Variants of a minibinder against a DUF2505 protein

The target is a DUF2505 domain-containing protein from Nocardiaceae.

Target sequence: MSRDFEFTVSSEHSPEEVYEALNSEEQWLARFERAQKTDGYELTRHDHGGLTVDITDEVGTSELPGFVKKVVRGRLLVTRTDSWGPFDGDRADGTLAGGATAIPASVNGTMSLRPDGTGSIITVKGTSTVKIPLIGGKIESLINDMVRDMVEQETQETHDWAAEREQQEGQD

Starting binder: SLPEALDIADEAAEGFSPSLRRYARRQVTDVVREAESDGDTDPEEIALIVLTIVSFQLPFLGPFYSKQDAERERRQ

Modelled complex:
């Protein structure tokens, strides 16, 4: 069973400004530094100008009861990949994916950046799949909400990041 | 049971930021309550539910929740 999602996020900034921010290696490295994440990520700049961000995290299972280890055998690694294509004058397209080892869940989607008046609109479409009987649909809805929260926060962070860095560096 | 689910969530989320741990507990609580609305759920299924919820939060939400924690600590 799977559950579709589609939502939009608006920005007051132009598509070019949003694209540059979303594809900023500096902004991503600052996020990882703030999170104290020293490994488990890779930033790949493509010739066409877009960025692919690969994130791998491990959920610790060694201290969990033995019956849990029967459910999740081996390391529990969770991945996310965002990838933007080229900026084509006033738009760009991208992809989003997530998954885990030994967990029957995944998410796959597409992203679209377009002009909206003097600002921008990002449209995100995709599908989450959780193969857990009876409750899988509830978890799929939760994952879809997480994707929305993520895109909303990343877009807001682009706005706030420049302002907050300026304040922290100049007005503490 | 919900207490059992939260114990698993707490252990699995040990390395999470405080804000992300709270988010994880809230989501686990919501889903597990629904899963057990018609009766008890097997401990193995509870573990799978919890680990699925907790696992997807790290790569999707982790990068921005640490900023919120830094801001909160700075205001102490």
């Amino acid at each position: 069973m799977s559950r579709d999602f589609e939502f939009t996020v608006s920005s007051e900034h132009s598509p070019e400004e949003v694209y540059e921010a979303l594809n900023s290696e500096e902004q991503w490295l600052a996020r990882f530094e703030r999170a104290q994440k020293t490994d488990g990520y890779e930033l790949t700049r493509h010739d066409h100008g877009g960025l692919t961000v690969d994130i791998t995290d491990e959920v610790g299972t060694s201290e969990l009861p033995g019956f849990v280890k029967k459910v999740v055998r081996g390391r529990l690694l969770v991945t996310r990949t965002d990838s933007w294509g080229p900026f084509d004058g006033d738009r760009a397209d991208g992809t989003l994916a997530g998954g885990a080892t030994a967990i029957p869940a995944s998410v796959n989607g597409t992203m679209s950046l377009r002009p909206d008046g003097t600002g921008s609109i990002i449209t995100v479409k995709g599908t989450s799949t959780v193969k857990i009987p009876l409750i899988g649909g509830k978890i799929e809805s939760l994952i879809n909400d997480m994707v929305r929260d993520m895109v909303e926060q990343e877009t807001q962070e682009t706005h706030d990041w420049a302002a907050e860095r300026e304040q922290q560096e100049g007005q503490d | 049971s919900l207490p059992e689910a939260l114990d698993i969530a707490d252990e699995a989320a040990e390395g999470f930021s405080p804000s992300l741990r709270r988010y994880a507990r809230r989501q686990v609580t919501d889903v597990v309550r629904e899963a057990e609305s018609d009766g008890d759920t097997d401990p193995e299924e509870i573990a799978l539910i919890v680990l699925t919820i907790v696992s997807f939060q790290l790569p999707f939400l982790g990068p921005f929740y640490s900023k919120q924690d830094a801001e909160r600590e700075r205001r102490q």

All structures here are modelled, so read every effect on binding as a prediction, not a measurement.

Q: Binder Phe64 rests against target Gln153. What does Phe64Lys do?

A: Predicted binding is improved, and this variant becomes the working design. Lys64 still meets Gln153, while binder Glu44 gains a salt bridge to target Lys70. Lysine probably suits the polar Gln153 better than an aromatic ring does.

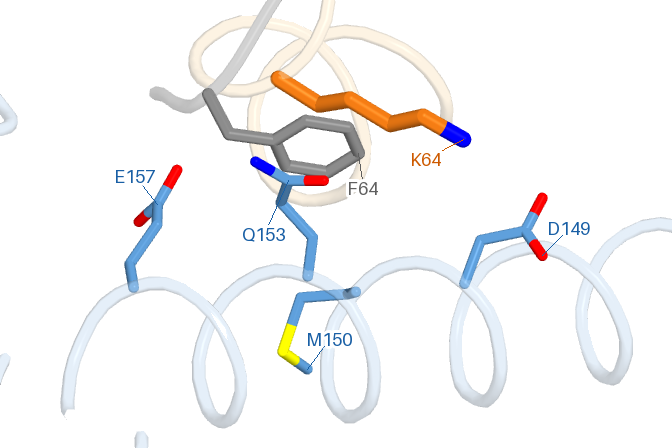
Phe64Lys, with the old side chain gray, the new one orange, and target Asp149, Met150, Gln153 and Glu157 blue. The close-ups each come from a single predicted structure, whose polar contacts are dashed; the discussion ignores those that don't recur across predictions.

Q: What happens with Ser55Glu, where the serine touches target Leu76?

A: The modelled interaction gets much weaker, so serine stays. Glu55 lies against target Val59, and binder Asp30 loses its salt bridge to target Lys138. Pushing a larger, charged group among hydrophobic residues is the likely cost.

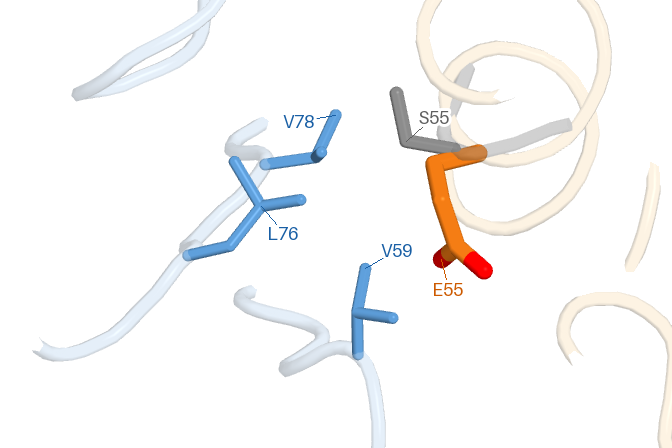
Ser55Glu beside target Val59, Leu76 and Val78.

Q: Binder Ala47 contacts target Val68, and binder Leu51 sits among target Leu64, Val72 and Leu76. How do Ala47Pro and Leu51Phe fare together?

A: Predicted binding is sharply reduced, and both mutations are dropped. Pro47 only grazes Val68, Phe51 additionally reaches target Val59, Val68 and Ile103, and the binder shifts position. Proline may distort the binder's third helix, or the ring may crowd the interface.

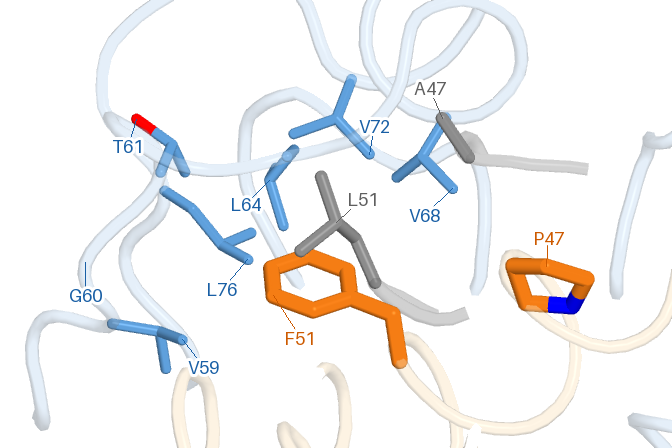
Ala47Pro and Leu51Phe near target Val59, Leu64, Val68, Val72 and Leu76.

Q: Binder Asp38, in the second helix, skims target Leu134 and Ile135, while binder Ser66 meets target Ala35. What follows from Asp38Leu with Ser66Ala?

A: The modelled interaction gets stronger, and both mutations join the working design. Leu38 settles against Leu134, and Ala66 stays on target Ala35. Each gives a nonpolar neighbour a nonpolar partner, so either could be responsible.

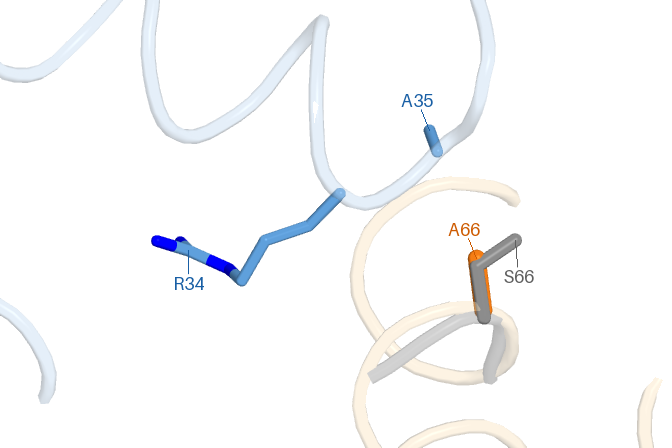
Ser66Ala beside target Arg34 and Ala35.

Q: What about Gln27Met and Glu45Ile, at positions touching target Leu142 and Ile132, respectively?

A: Predicted binding is essentially unchanged, and neither is kept. Met27 retains the Leu142 contact, but Ile45 hardly reaches Ile132, so the added hydrophobic surface seems to find little use.

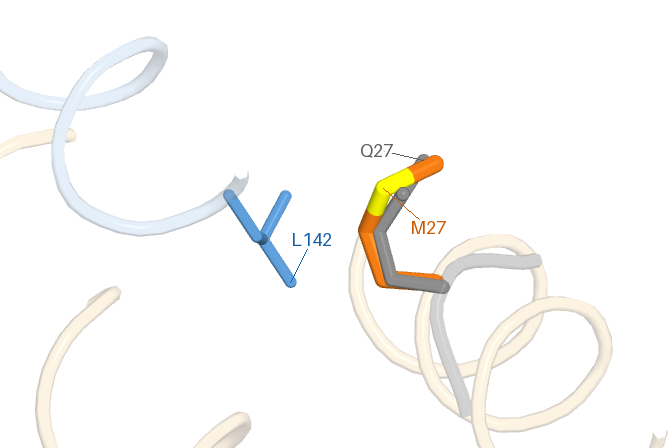
Gln27Met next to target Leu142.

Q: Binder Glu45 lies on target Ile132, and binder Lys64 on target Gln153. What if Glu45Ile is paired with Lys64Leu?

A: This pair weakens the modelled interaction and is set aside. Ile45 again only brushes Ile132, while Leu64 still meets Gln153. Since Glu45Ile was tolerated in the previous pair, Lys64Leu is the likelier cause, consistent with this polar spot favoring lysine over both leucine and phenylalanine.

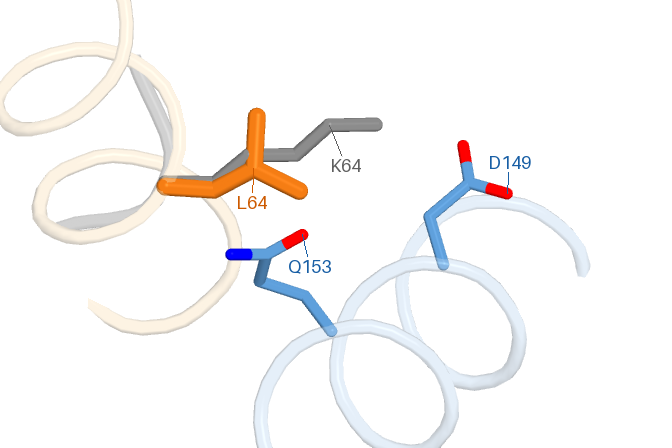
Lys64Leu near target Asp149 and Gln153.

Q: Asp40, in a binder loop, lightly touches target Pro133 and Leu134, and binder Gln57 leans on target Met146. What comes of Asp40Ile plus Gln57Ala?

A: Predicted binding improves, and both are carried forward. Ile40 nestles against target Leu134 and Ile135, while Ala57 largely withdraws from Met146. Covering the hydrophobic target loop may help, as may removing a polar amide beside methionine, but the effects are not separated.

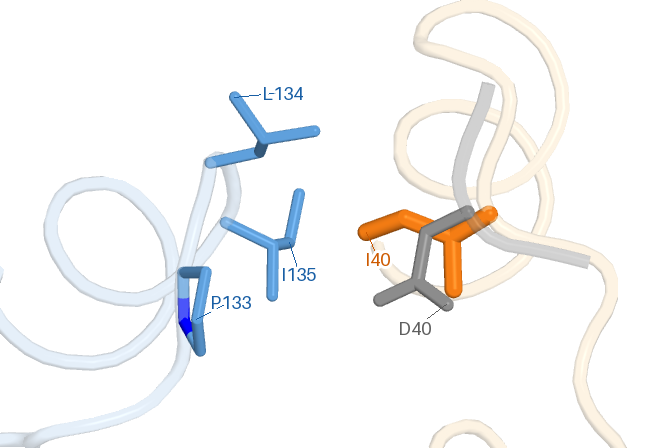
Asp40Ile beside target Pro133, Leu134 and Ile135.

Q: Binder Gln27 contacts target Leu142, and binder Leu48 fits among target Val71, Pro104 and Ile132. How do Gln27Phe and Leu48Trp fare?

A: The modelled interaction gets weaker, so the working design stands. Phe27 adds target Met146, and Trp48 trades Ile132 for target Val72, Ala102 and Ile103. The rings touch more residues but may fit less comfortably.

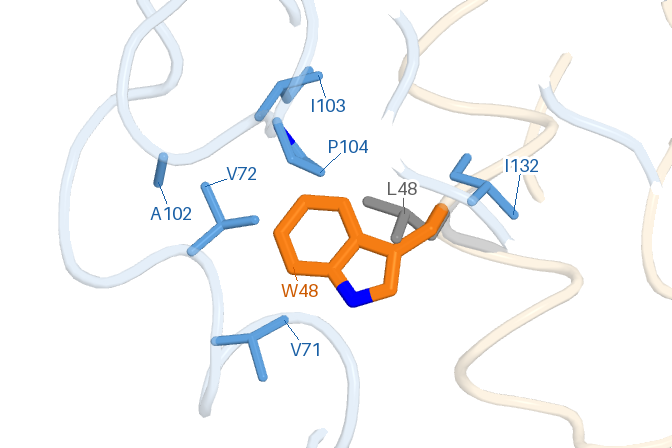
Leu48Trp among target Val71, Val72, Ala102, Ile103, Pro104 and Ile132.

Q: Binder Asp30 forms a salt bridge with target Lys138, and binder Phe56 covers target Gly98, Gly99, Ala105, Ser106 and Ile143. What do Asp30Glu and Phe56Met do?

A: They leave predicted binding about level and are not adopted. Glu30 preserves the bridge, and Met56 holds on to Ala105 and Ile143, which may be enough hydrophobic contact here.

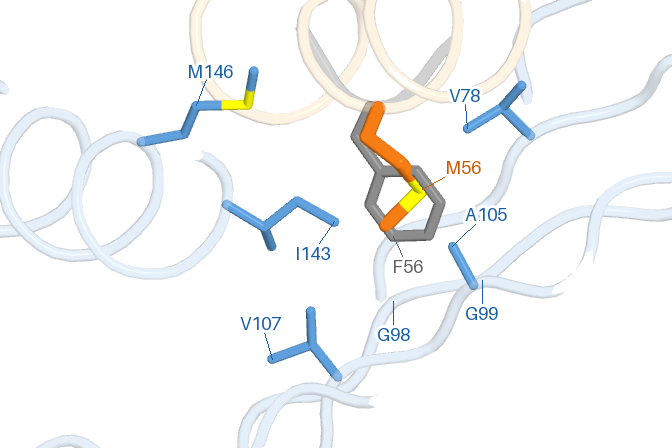
Phe56Met near target Gly98, Gly99, Ala105 and Ile143.

Q: In the binder's third helix, Ile53 presses on target Leu142 and Ser55 now meets target Val78. What is the effect of Ile53Ser with Ser55Phe?

A: Predicted binding is reduced, and the variant is discarded. Ser53 makes only faint contact with target Ile139, Leu142 and Met146, while Phe55 spreads over target Val59, Val78, Ala100 and Ile103. Lost hydrophobic packing at position 53, excess bulk at 55, or both could explain the decline.

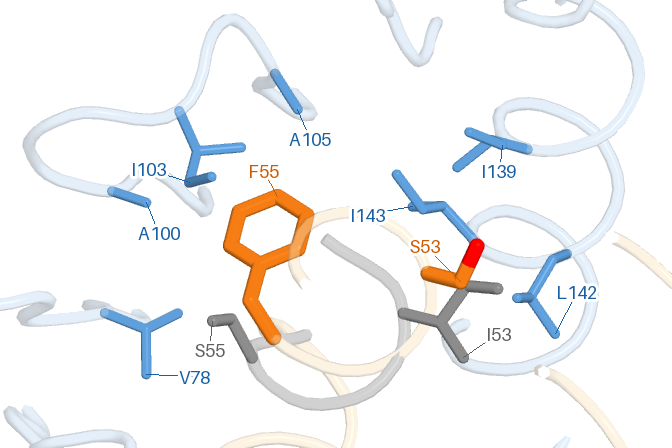
Ile53Ser and Ser55Phe near target Val78, Ala100, Ile103, Ile139 and Leu142.

Q: Binder Glu34 touches target Ile135 and pairs with target Lys138, while binder Phe56 spans the patch around target Gly98, Ala105 and Ile143. What of Glu34Asp with Phe56Val?

A: The modelled interaction holds roughly steady, and the working design stays. Asp34 keeps the salt bridge but loses Ile135, and Val56 contacts target Ile143 and Met146. An aromatic ring appears dispensable at position 56.

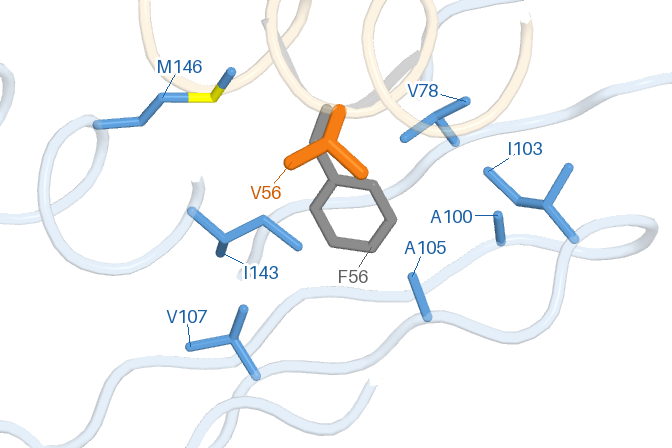
Phe56Val near target Val78, Ala105, Ile143 and Met146.

Q: Binder Leu58 lies against target Asp57. How does Leu58His compare?

A: Predicted binding scarcely moves, so leucine remains. His58 rests on the same aspartate. Histidine could offer it a hydrogen bond, but none appears in the model, which may be why nothing is gained.

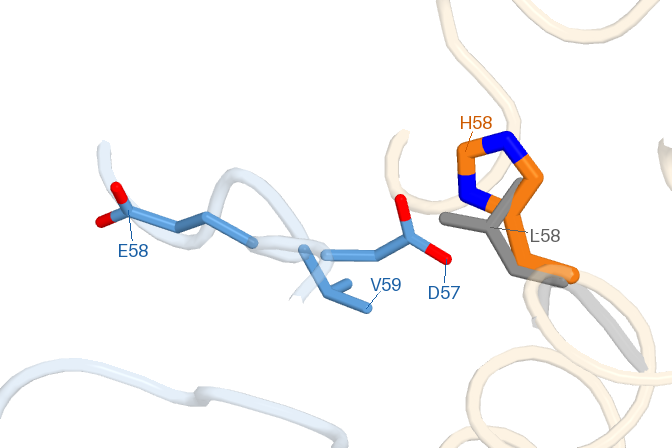
Leu58His beside target Asp57, Glu58 and Val59.

Q: Binder Glu44 forms a salt bridge with target Lys70 and touches target Val71, while binder Glu45 just grazes target Ile132 and Pro133. What happens with Glu44Lys and Glu45Lys?

A: The modelled interaction is about as strong as before, and neither mutation is kept. Lys44 loses the bridge but stays on Val71, and Lys45 has no lasting contact with the target. Charge seems to matter little at this end of the third helix.

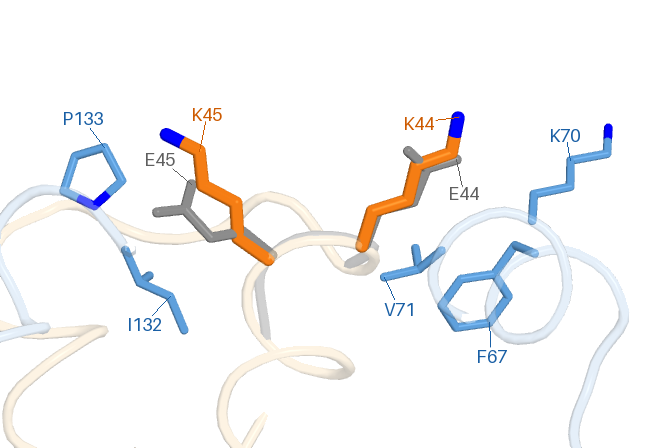
Glu44Lys and Glu45Lys near target Phe67, Lys70, Val71, Ile132 and Pro133.

Q: Binder Val31 meets target Ile135, Lys138 and Ile139, and binder Leu48 meets target Val71, Pro104 and Ile132. What do Val31Tyr and Leu48Ile bring?

A: Predicted binding is much the same, and the pair is left out. Ile48 keeps leucine's partners, as might be expected from its similar size. Tyr31 exchanges Ile135 for target Leu142, and binder Asp30 loses its bridge to Lys138 while binder Lys67 gains one to target Glu164. These gains and losses may balance.

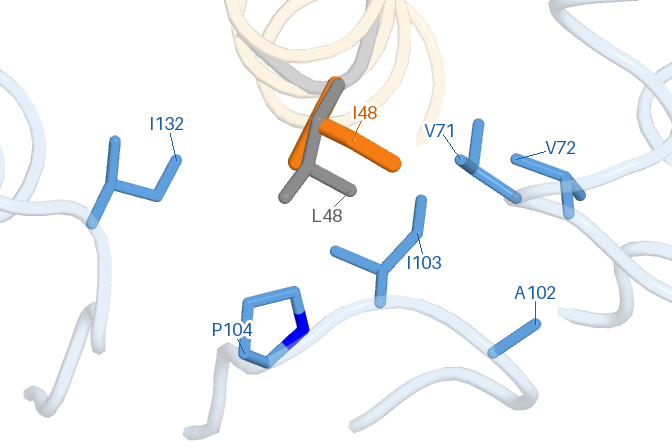
Leu48Ile among target Val71, Val72, Ile103, Pro104 and Ile132.

Q: With binder Ser55 resting on target Val78, what does Ser55Ala do?

A: It makes little difference to the modelled interaction, and serine is retained. Ala55 touches target Leu76 instead. The hydroxyl seems unnecessary, and the glutamate and phenylalanine variants suggest that small size matters more.

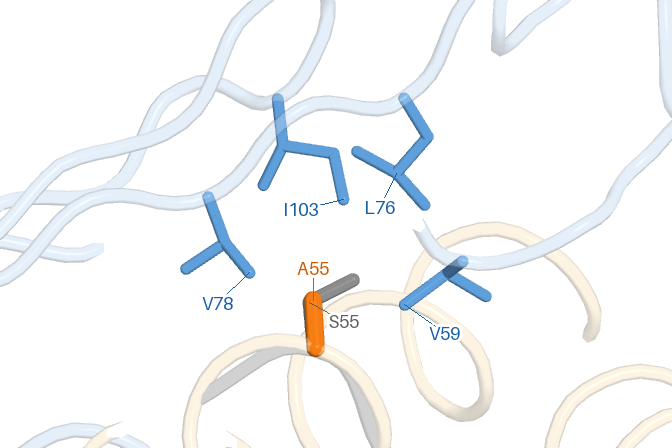
Ser55Ala beside target Val59, Leu76, Val78 and Ile103.

Q: Ala12, in the binder's first helix, only skims target Val59, Gly60 and Leu64. What comes of Ala12Met?

A: Predicted binding is effectively unchanged, so alanine stays. Met12 settles on Val59, while binder Leu51 gains target Val68 and Val71 and lets go of target Leu76. The longer side chain appears to rearrange the packing without a net benefit.

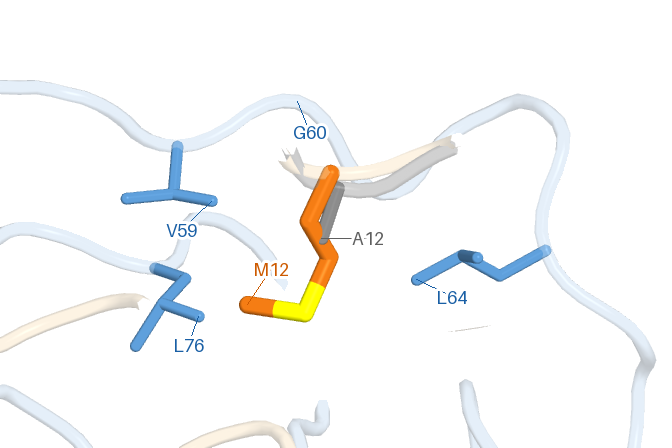
Ala12Met near target Val59, Gly60, Leu64 and Leu76.

The best design overall carries Asp38Leu, Asp40Ile, Gln57Ala, Phe64Lys and Ser66Ala. Its predicted binding is greatly improved over the start, and its interface is modelled with confidence.

Final binder: SLPEALDIADEAAEGFSPSLRRYARRQVTDVVREAESLGITDPEEIALIVLTIVSFALPFLGPKYAKQDAERERRQ

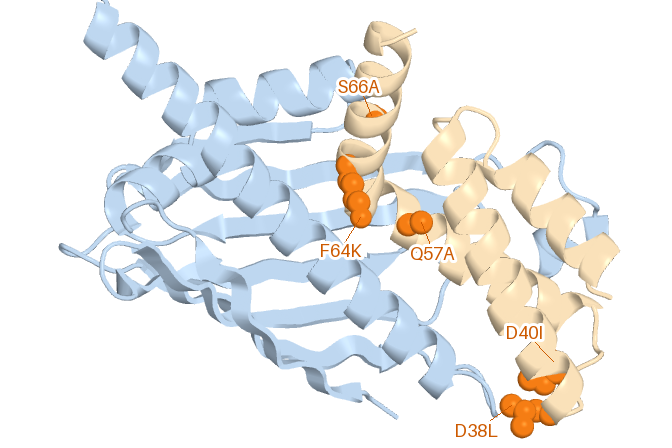
The final complex, with the target pale blue, the binder pale orange, and side chains that differ from the start as orange spheres.

The predictions favor a binder whose third helix lays nonpolar side chains along the target's hydrophobic surface, through Ala47, Leu48, Ile49, Leu51, Ile53, Phe56, Pro59, Phe60 and Leu61. Position 55 does best small, while 56 also appears to accept methionine or valine. The favored design covers target Leu134 and Ile135 with hydrophobic residues at binder positions 38 and 40 and has alanines at 57 and 66, although these mutations were only tested in pairs. At the polar sites, binder Lys64 suits target Gln153, and acidic residues at binder positions 30 and 34 pair with target Lys138.

The predictions argue against glutamate at 55 and a large hydrophobic residue at 64. Paired mutations also suggest caution with proline at 47, serine at 53, and aromatic rings at 27, 48, 51 or 55, even when those rings touch more of the target.